Side-chain swaps in a nanobody against a YhbY family RNA-binding protein

An aspartate on one of the target's helices was the focus of this site, where all three binding loops (CDRs) of the starting nanobody met. The target was a YhbY family RNA-binding protein from Erysipelotrichia, or possibly one domain of it. All structures and binding effects reported here were computed, not measured.

Target sequence: MLTPQQKKTLKSLASTSKLRYQIGKNDLTPSLILMLDKALVAHELIKIDVMKGCSLPIMEIALDIANDLNAELVHVIGRVIVLYRKNKNNPKIKI

Starting nanobody: QVQLQESGGGLVQPGGSLRLSCAASGSNFIPYVMGWYRQVPGKERELVATINVLGNTTFADSARGRFTISRGNAKNTVYLQMNNLKPEDTAVYYCWSRFYGSGRQETWGQGTQVTVSS

A model of the two together, with the target as the first chain:
């Protein structure tokens, strides 16, 4: 759904954002997914740190959560996953 | 070990409806995504529908518009409502779940037969 230009804009916005969430030793839990959903509603663009205690490969996590959240996978760099989901009712980010 | 138990299969006339149920039980179970696949003898299992903890769903093209999927909020149960059934929907329907615990895990039920015939 995102154009290459839209991804570039979102990558730039994410690089300066301090908004971060964490996936730890309990891997992907239902409560974590619920929290990330609320975060996407509130902020549209979020960064997720995959902590060393998490047993899952980074790209597996990124693809699973992007699909489960109906979110766009903007970028994966190191152990940081960047997700975007437009809030159609209350848009926050112009792209 | 996680166990999935299907119920609700049976014989129905074309145009009829069936509701399949799947209950999940067992230790170390953290339900994340549940859903249904089906298999016609001699063919590979194919996705029918999934639902996750957020209520987000996916459907195969053959099921879209005719089937709905739902889950119990406080229950490890998923339901597949199948309407306007056609002979080509005849298959064994398998409950399926993806969950996390010591990695990404999947599990399957034993299957329930759905037969659509006049």
């Amino acid at each position: 759904m995102l154009t290459p230009q839209q991804k570039k804009t979102l990558k730039s916005l994410a690089s300066t954002s301090k908004l971060r969430y964490q996936i730890g030793k309990n891997d992907l839990t239902p409560s974590l997914i619920l929290m990330l959903d609320k975060a996407l509603v509130a902020h549209e663009l979020i960064k997720i740190d995959v902590m060393k205690g998490c047993s899952l490969p980074i790209m597996e996590i990124a693809l699973d959560i992007a699909n489960d959240l109906n979110a766009e996978l903007v970028h994966v760099i190191g152990r940081v996953i960047v997700l975007y989901r437009k809030n159609k009712n209350n848009p926050k980010i112009k792209i | 070990q996680v166990q999935l138990q299907e119920s609700g299969g049976g014989l129905v006339q074309p145009g009829g409806s069936l509701r399949l149920s799947c209950a999940a039980s067992g230790s170390n179970f953290i339900p994340y995504v549940m859903g249904w696949y089906r298999q016609v003898p001699g063919k590979e299992r194919e996705l029918v529908a999934t639902i996750n903890v957020l209520g987000n769903t996916t459907f195969a093209d053959s099921a879209r518009g005719r089937f709905t999927i739902s889950r119990g909020n406080a229950k490890n149960t998923v339901y597949l409502q199948m309407n306007n059934l056609k002979p080509e929907d005849t298959a064994v329907y398998y409950c399926w779940s993806r969950f996390y615990g010591s990695g990404r895990q999947e599990t399957w039920g034993q299957g329930t037969q759905v037969t659509v015939s006049s």

Numbering runs sequentially along each chain and follows no antibody scheme. The central aspartate, Asp68, lay beside an acidic stretch (Glu60, Asp64) and a largely nonpolar patch (Leu28, Pro30, Ile33, Leu34, Leu69). The binder approached these with Ile30 and Tyr32 in CDR1, Asn52, Val53, Leu54 and Asn56 in CDR2, and Arg98, Tyr100 and Arg104 in CDR3. Each variant was built on and compared with the reference, meaning the best design so far. All swaps were in the binder.

1. Y100L+R104H lowered predicted affinity sharply. Tyr100 had rested against the target's Leu28 and Leu56 and hydrogen-bonded to its Asp64, while Arg104 had formed salt bridges with its Glu60 and Asp64. The variant could not be placed reliably. Leucine has no hydroxyl and histidine is short and mostly neutral, so either swap may have weakened the hold on the acidic stretch.

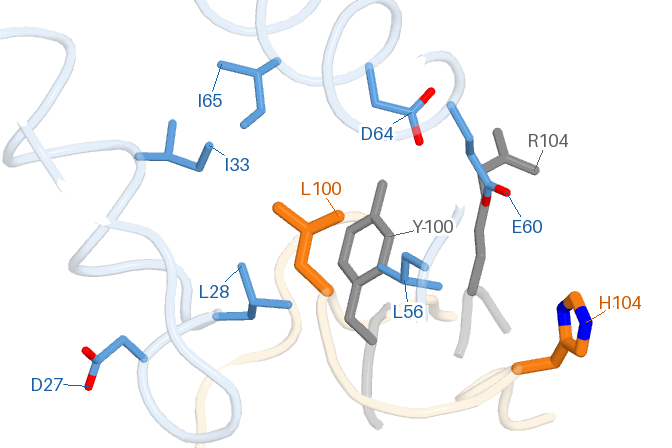
Y100L+R104H near target Leu28, Leu56, Glu60 and Asp64, with old side chains in gray, new ones in orange and target residues in blue. These views use one predicted model apiece and draw its polar contacts as dashes; the description keeps to bonds found in a majority of the models.

2. P31R+Y32R came out far behind in the prediction. Pro31 had only grazed the target's Pro30, but Tyr32 had lain against target Leu28, Ile33 and Asp68, hydrogen-bonding to the last. No dependable complex emerged. Arginine may have been a poor match for the nonpolar patch, and losing proline may have loosened CDR1.

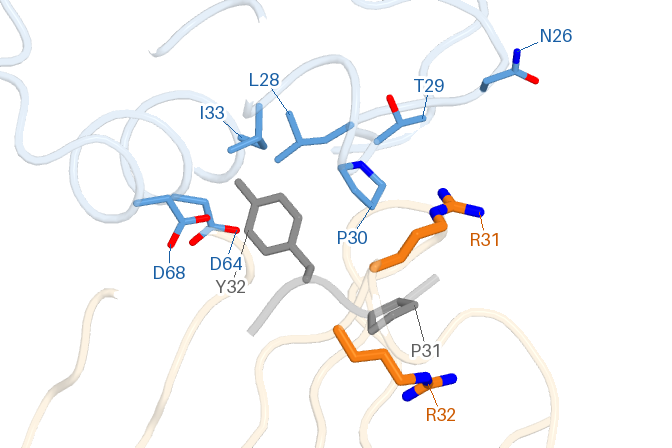
P31R+Y32R with target Leu28, Pro30, Ile33 and Asp68.

3. With Y32L+L54F, predicted binding was greatly reduced. Leu54 had nestled among the target's Ile33, Leu34, Asp37 and Leu69, where a rigid phenyl ring may have been too bulky. Leucine at binder position 32 also gave up the tyrosine's hydrogen bond. With the binding mode uncertain, neither swap could be singled out.

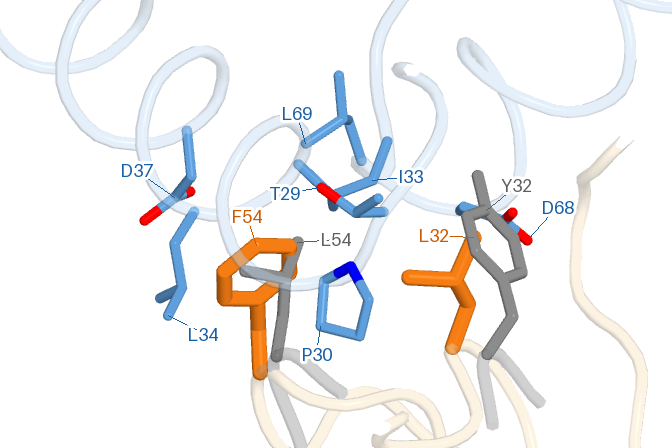
Y32L+L54F with target Ile33, Leu34, Asp37, Asp68 and Leu69.

4. Predicted affinity was lower for I30L+Y32H. The binder's new Leu30 met target Pro30 as isoleucine had, but His32 left target Leu28 and Ile33 and merely brushed Asp68. Tyr100 gained contact with target Asp64. The smaller, more polar ring at position 32 probably covered the nonpolar patch less well.

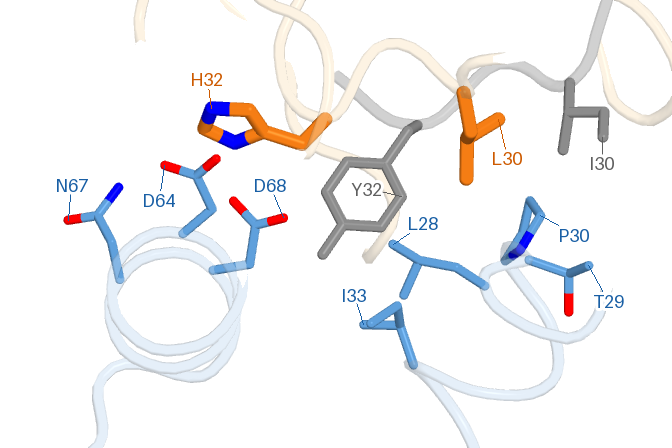
I30L+Y32H with target Leu28, Pro30, Ile33 and Asp68.

5. R98K+Y100G fell far behind the reference in the prediction and had no well-defined placement. Arg98 had paired with the target's Asp64 and Asp68. Lysine retained the charge without arginine's broad hydrogen-bonding head, while glycine removed the whole Tyr100 side chain and probably made CDR3 more flexible.

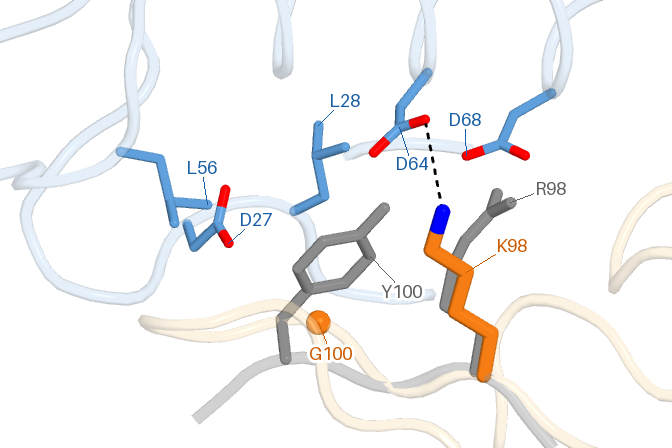
R98K+Y100G with target Leu28, Leu56, Asp64 and Asp68.

6. I30D+Y32I+S102G raised predicted affinity. Ile32 lacked the tyrosine's hydrogen bond but sat against the target's Thr29, Pro30 and Asp68, so that bond was dispensable in this combination. Asp30 still touched target Pro30, and Gly102 lost the serine's faint contact with target Asp27 and Ser55. A compact, branched side chain may have suited position 32, although no swap was isolated. All three were carried into the new reference.

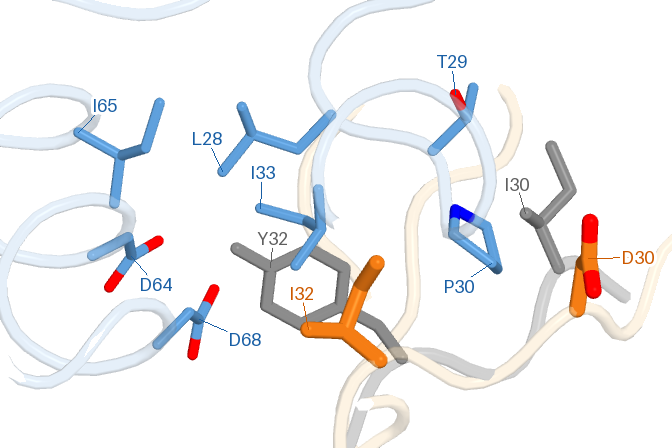
I30D+Y32I with target Leu28, Thr29, Pro30, Ile33 and Asp68.

7. For D30I+N52R, predicted binding was much reduced. The restored Ile30 stayed against target Pro30. Arg52 traded asparagine's hydrogen bond to the backbone of target Asp68 for a salt bridge with its side chain and contact with Asn67, and Arg98 regained its pairing with target Asp64. However, Ile32, Leu54 and Arg104 lost close packing with target Asp68, Leu34 and Asp64, respectively. The long arginine may have shifted the binder at a cost that the added charge pairing did not repay.

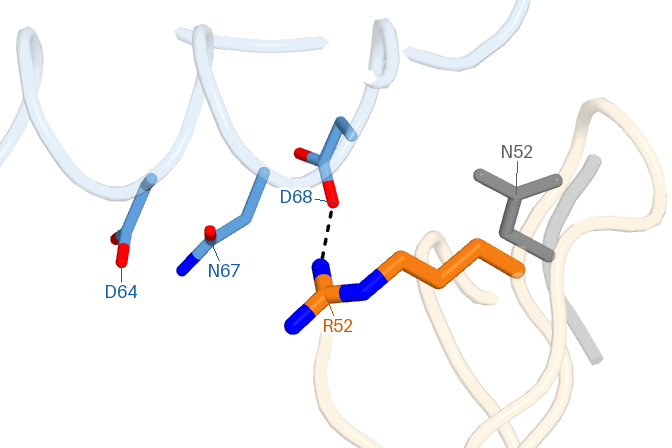
N52R with target Asp64, Asn67 and Asp68.

8. R98T+Y100D+R104Q gave a much lower predicted affinity, with no reliable docking. The swaps removed the positive charges facing the target's Glu60, Asp64 and Asp68, and put a carboxylate where Tyr100 had hydrogen-bonded to Asp64. Repulsion and lost nonpolar contact were both plausible causes.

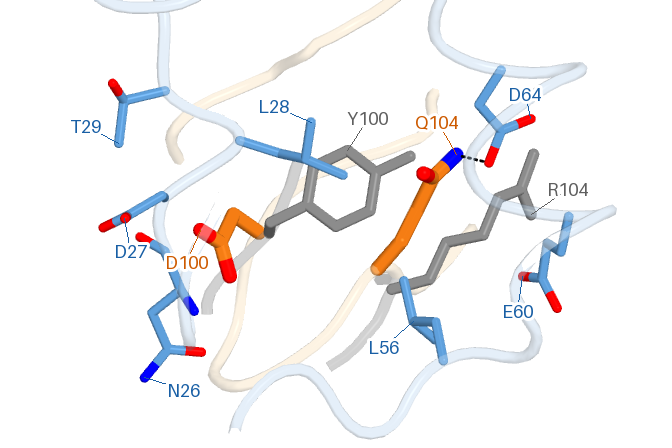
Y100D+R104Q with target Asp27, Leu28, Leu56, Glu60 and Asp64.

9. The prediction put N28I+D30I+P31I far behind. The binder's Asn28 had made no lasting contact, and its Asp30 and Pro31 had reached only target Pro30, yet the variant's position on the target became uncertain. These sparse contacts did not explain the loss, though the added isoleucines may have reshaped CDR1.

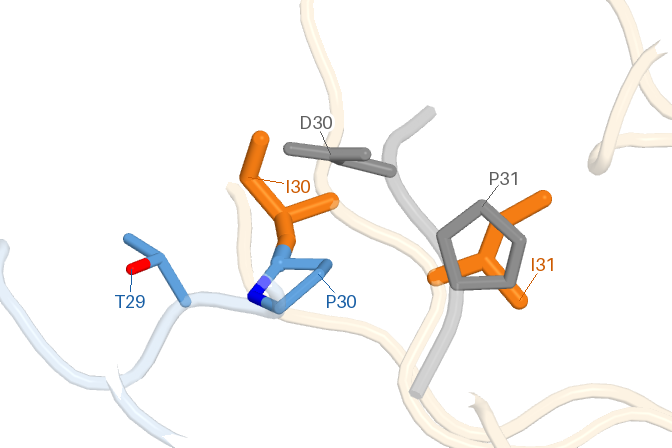
D30I+P31I with target Thr29 and Pro30.

10. G103S+R104K reduced predicted binding. Gly103 had skimmed the target's Asp27, Ser55 and Leu56, and Arg104 had been paired with its Glu60 and Asp64. Neither replacement held a stable contact, suggesting that this combination drew the end of CDR3 away from the surface.

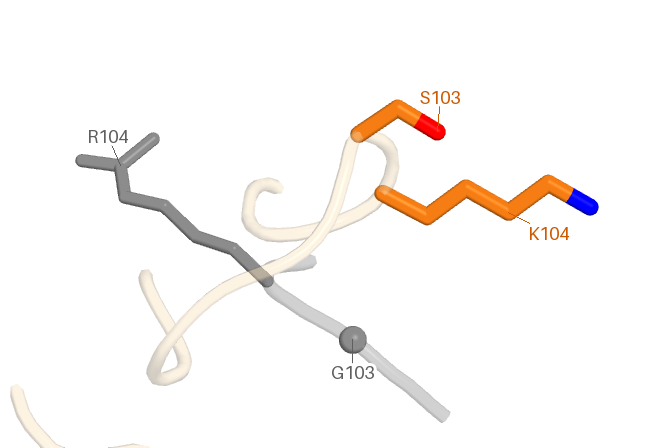
G103S+R104K, with the old binder laid onto the new pose and no target residue close enough to be drawn.

11. Predicted affinity dropped steeply with N52D+Y100F. Neither swap changed size much, but each removed a hydrogen-bond donor: the amide directed at the backbone of target Asp68, and the hydroxyl directed at target Asp64. Asp52 also brought negative charge to an acidic surface. No trustworthy pose was obtained, and the two effects could not be separated.

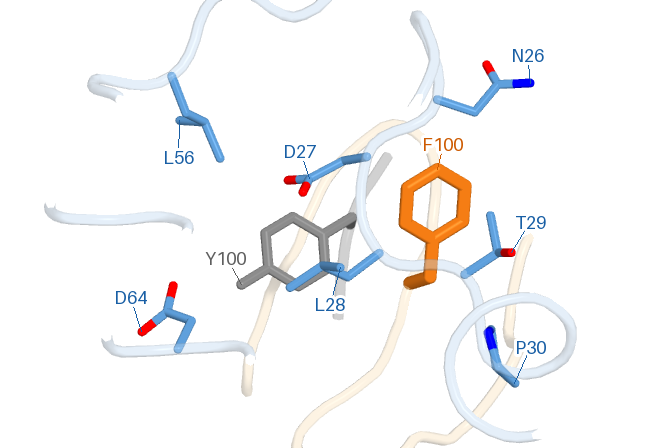
Y100F with target Asp27, Leu28, Leu56 and Asp64.

12. D30I+I32S+N52S finished well behind in the prediction, again without a settled binding mode. Serine probably could not fill the space Ile32 had occupied against target Thr29, Pro30 and Asp68, and at position 52 it may have been too short to reach the Asp68 backbone. The return to Ile30 could also have contributed.

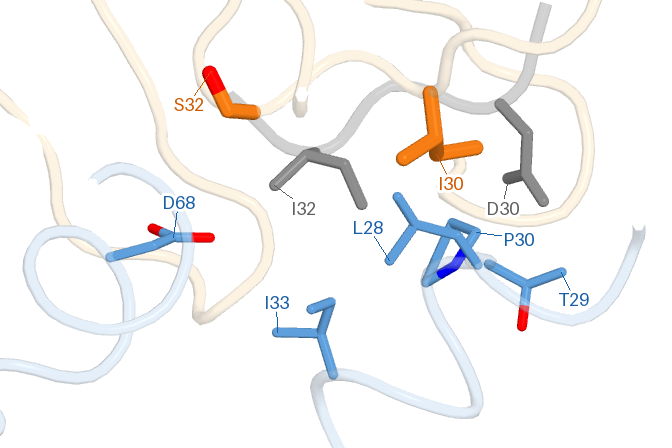
D30I+I32S with target Thr29, Pro30 and Asp68.

13. With N56L+G101N, predicted binding was improved. The binder's Leu56 only skirted the target's Asp68, Leu69 and Asn70, as asparagine had in the reference, and position 101 had no consistent contact before or after. The contacts therefore offered no explanation. Both swaps joined the reference.

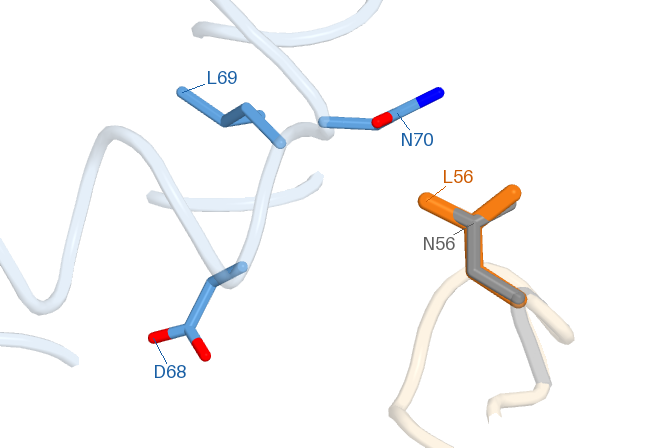
N56L with target Asp68, Leu69 and Asn70.

14. V33A+R104K came out ahead in the prediction. Lys104 kept the salt bridges to target Glu60 and Asp64 without arginine's close packing, and the Gly103 backbone gained a hydrogen bond to target Ser55. Binder position 33 stayed out of steady contact, so any effect of alanine was probably indirect. Lysine had disengaged in variant 10, which suggested that its fit depended on the surrounding sequence. This variant became the reference.

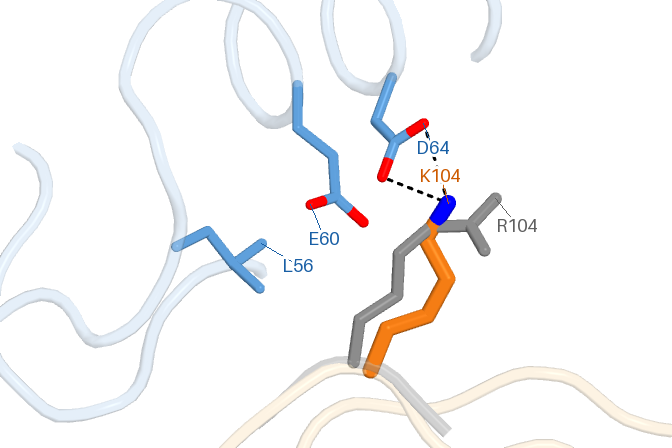
R104K with target Leu56, Glu60 and Asp64.

15. P31I+G103S left predicted affinity essentially unchanged. Ile31, like proline, scarcely reached target Pro30. Ser103 lost the backbone hydrogen bonds that glycine had made to target Asp27 and Ser55, but Gly102 took them over, apparently compensating. Tyr100 gained packing against target Asp64, while Ile32 lost contact with target Leu28 and Asp68. The reference was retained.

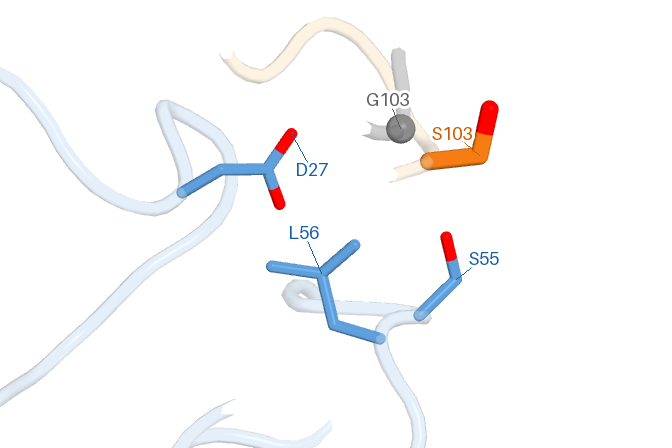
G103S with target Asp27, Ser55 and Leu56.

16. Predicted binding was about the same after L54I+L56K. Ile54 kept contact with the target's Asp37 and Leu69 but not Ile33 or Leu34, and Ile32 slipped off target Asp68. Meanwhile, Lys56 hydrogen-bonded to target Asn67, including its backbone, and lay against Asn70. These gains may have offset the lost packing. Neither swap was kept.

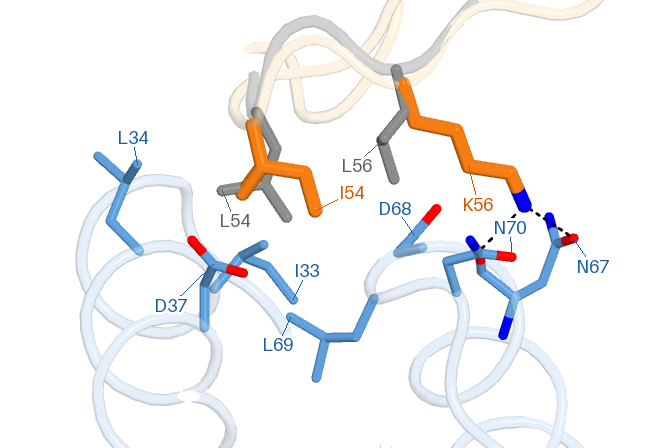
L54I+L56K with target Ile33, Leu34, Asp37, Asn67, Leu69 and Asn70.

The best design overall was variant 14, which carried I30D+Y32I+V33A+N56L+G101N+S102G+R104K. Its predicted affinity was much higher than that of the starting nanobody, and its interface was modelled with confidence.

Final nanobody: QVQLQESGGGLVQPGGSLRLSCAASGSNFDPIAMGWYRQVPGKERELVATINVLGLTTFADSARGRFTISRGNAKNTVYLQMNNLKPEDTAVYYCWSRFYNGGKQETWGQGTQVTVSS

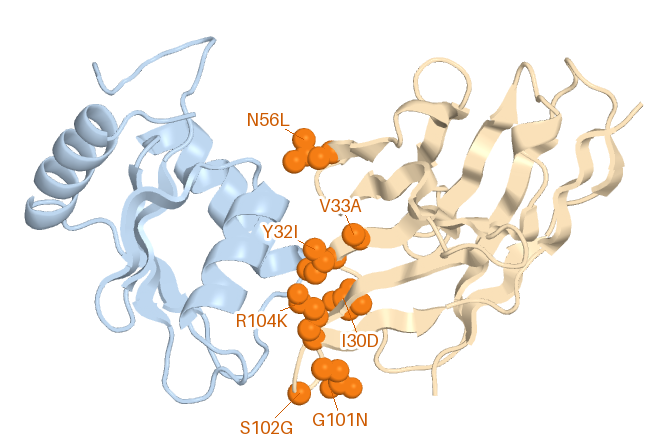
The whole final complex, with the target in pale blue, the binder in pale orange and side chains that differ from the start as orange spheres.

Because swaps were always combined, the preferences at single positions remained inferences. Against the target's acidic stretch, the predictions favored positive charge and hydrogen-bond donors: Arg98 at target Asp68, lysine or arginine at binder position 104 facing Glu60 and Asp64, Tyr100 spanning target Leu28, Leu56 and Asp64, and Asn52 at the Asp68 backbone. Over the nonpolar patch they favored medium-sized aliphatic residues, namely Ile32, Val53 and Leu54. They also favored keeping the binder's Asp30 beside target Pro30, and glycine at position 102 or 103, where the CDR3 backbone could reach target Asp27 and Ser55. Binder positions 31 and 56 appeared more tolerant.

On the same predictions, the changes to avoid were replacing Asn52, Arg98 or Tyr100, removing the charge at position 104, and introducing an acid at 52 or 100. Histidine, serine or arginine at position 32 also appeared only in variants that fell behind, as did the pairing of Leu32 with Phe54.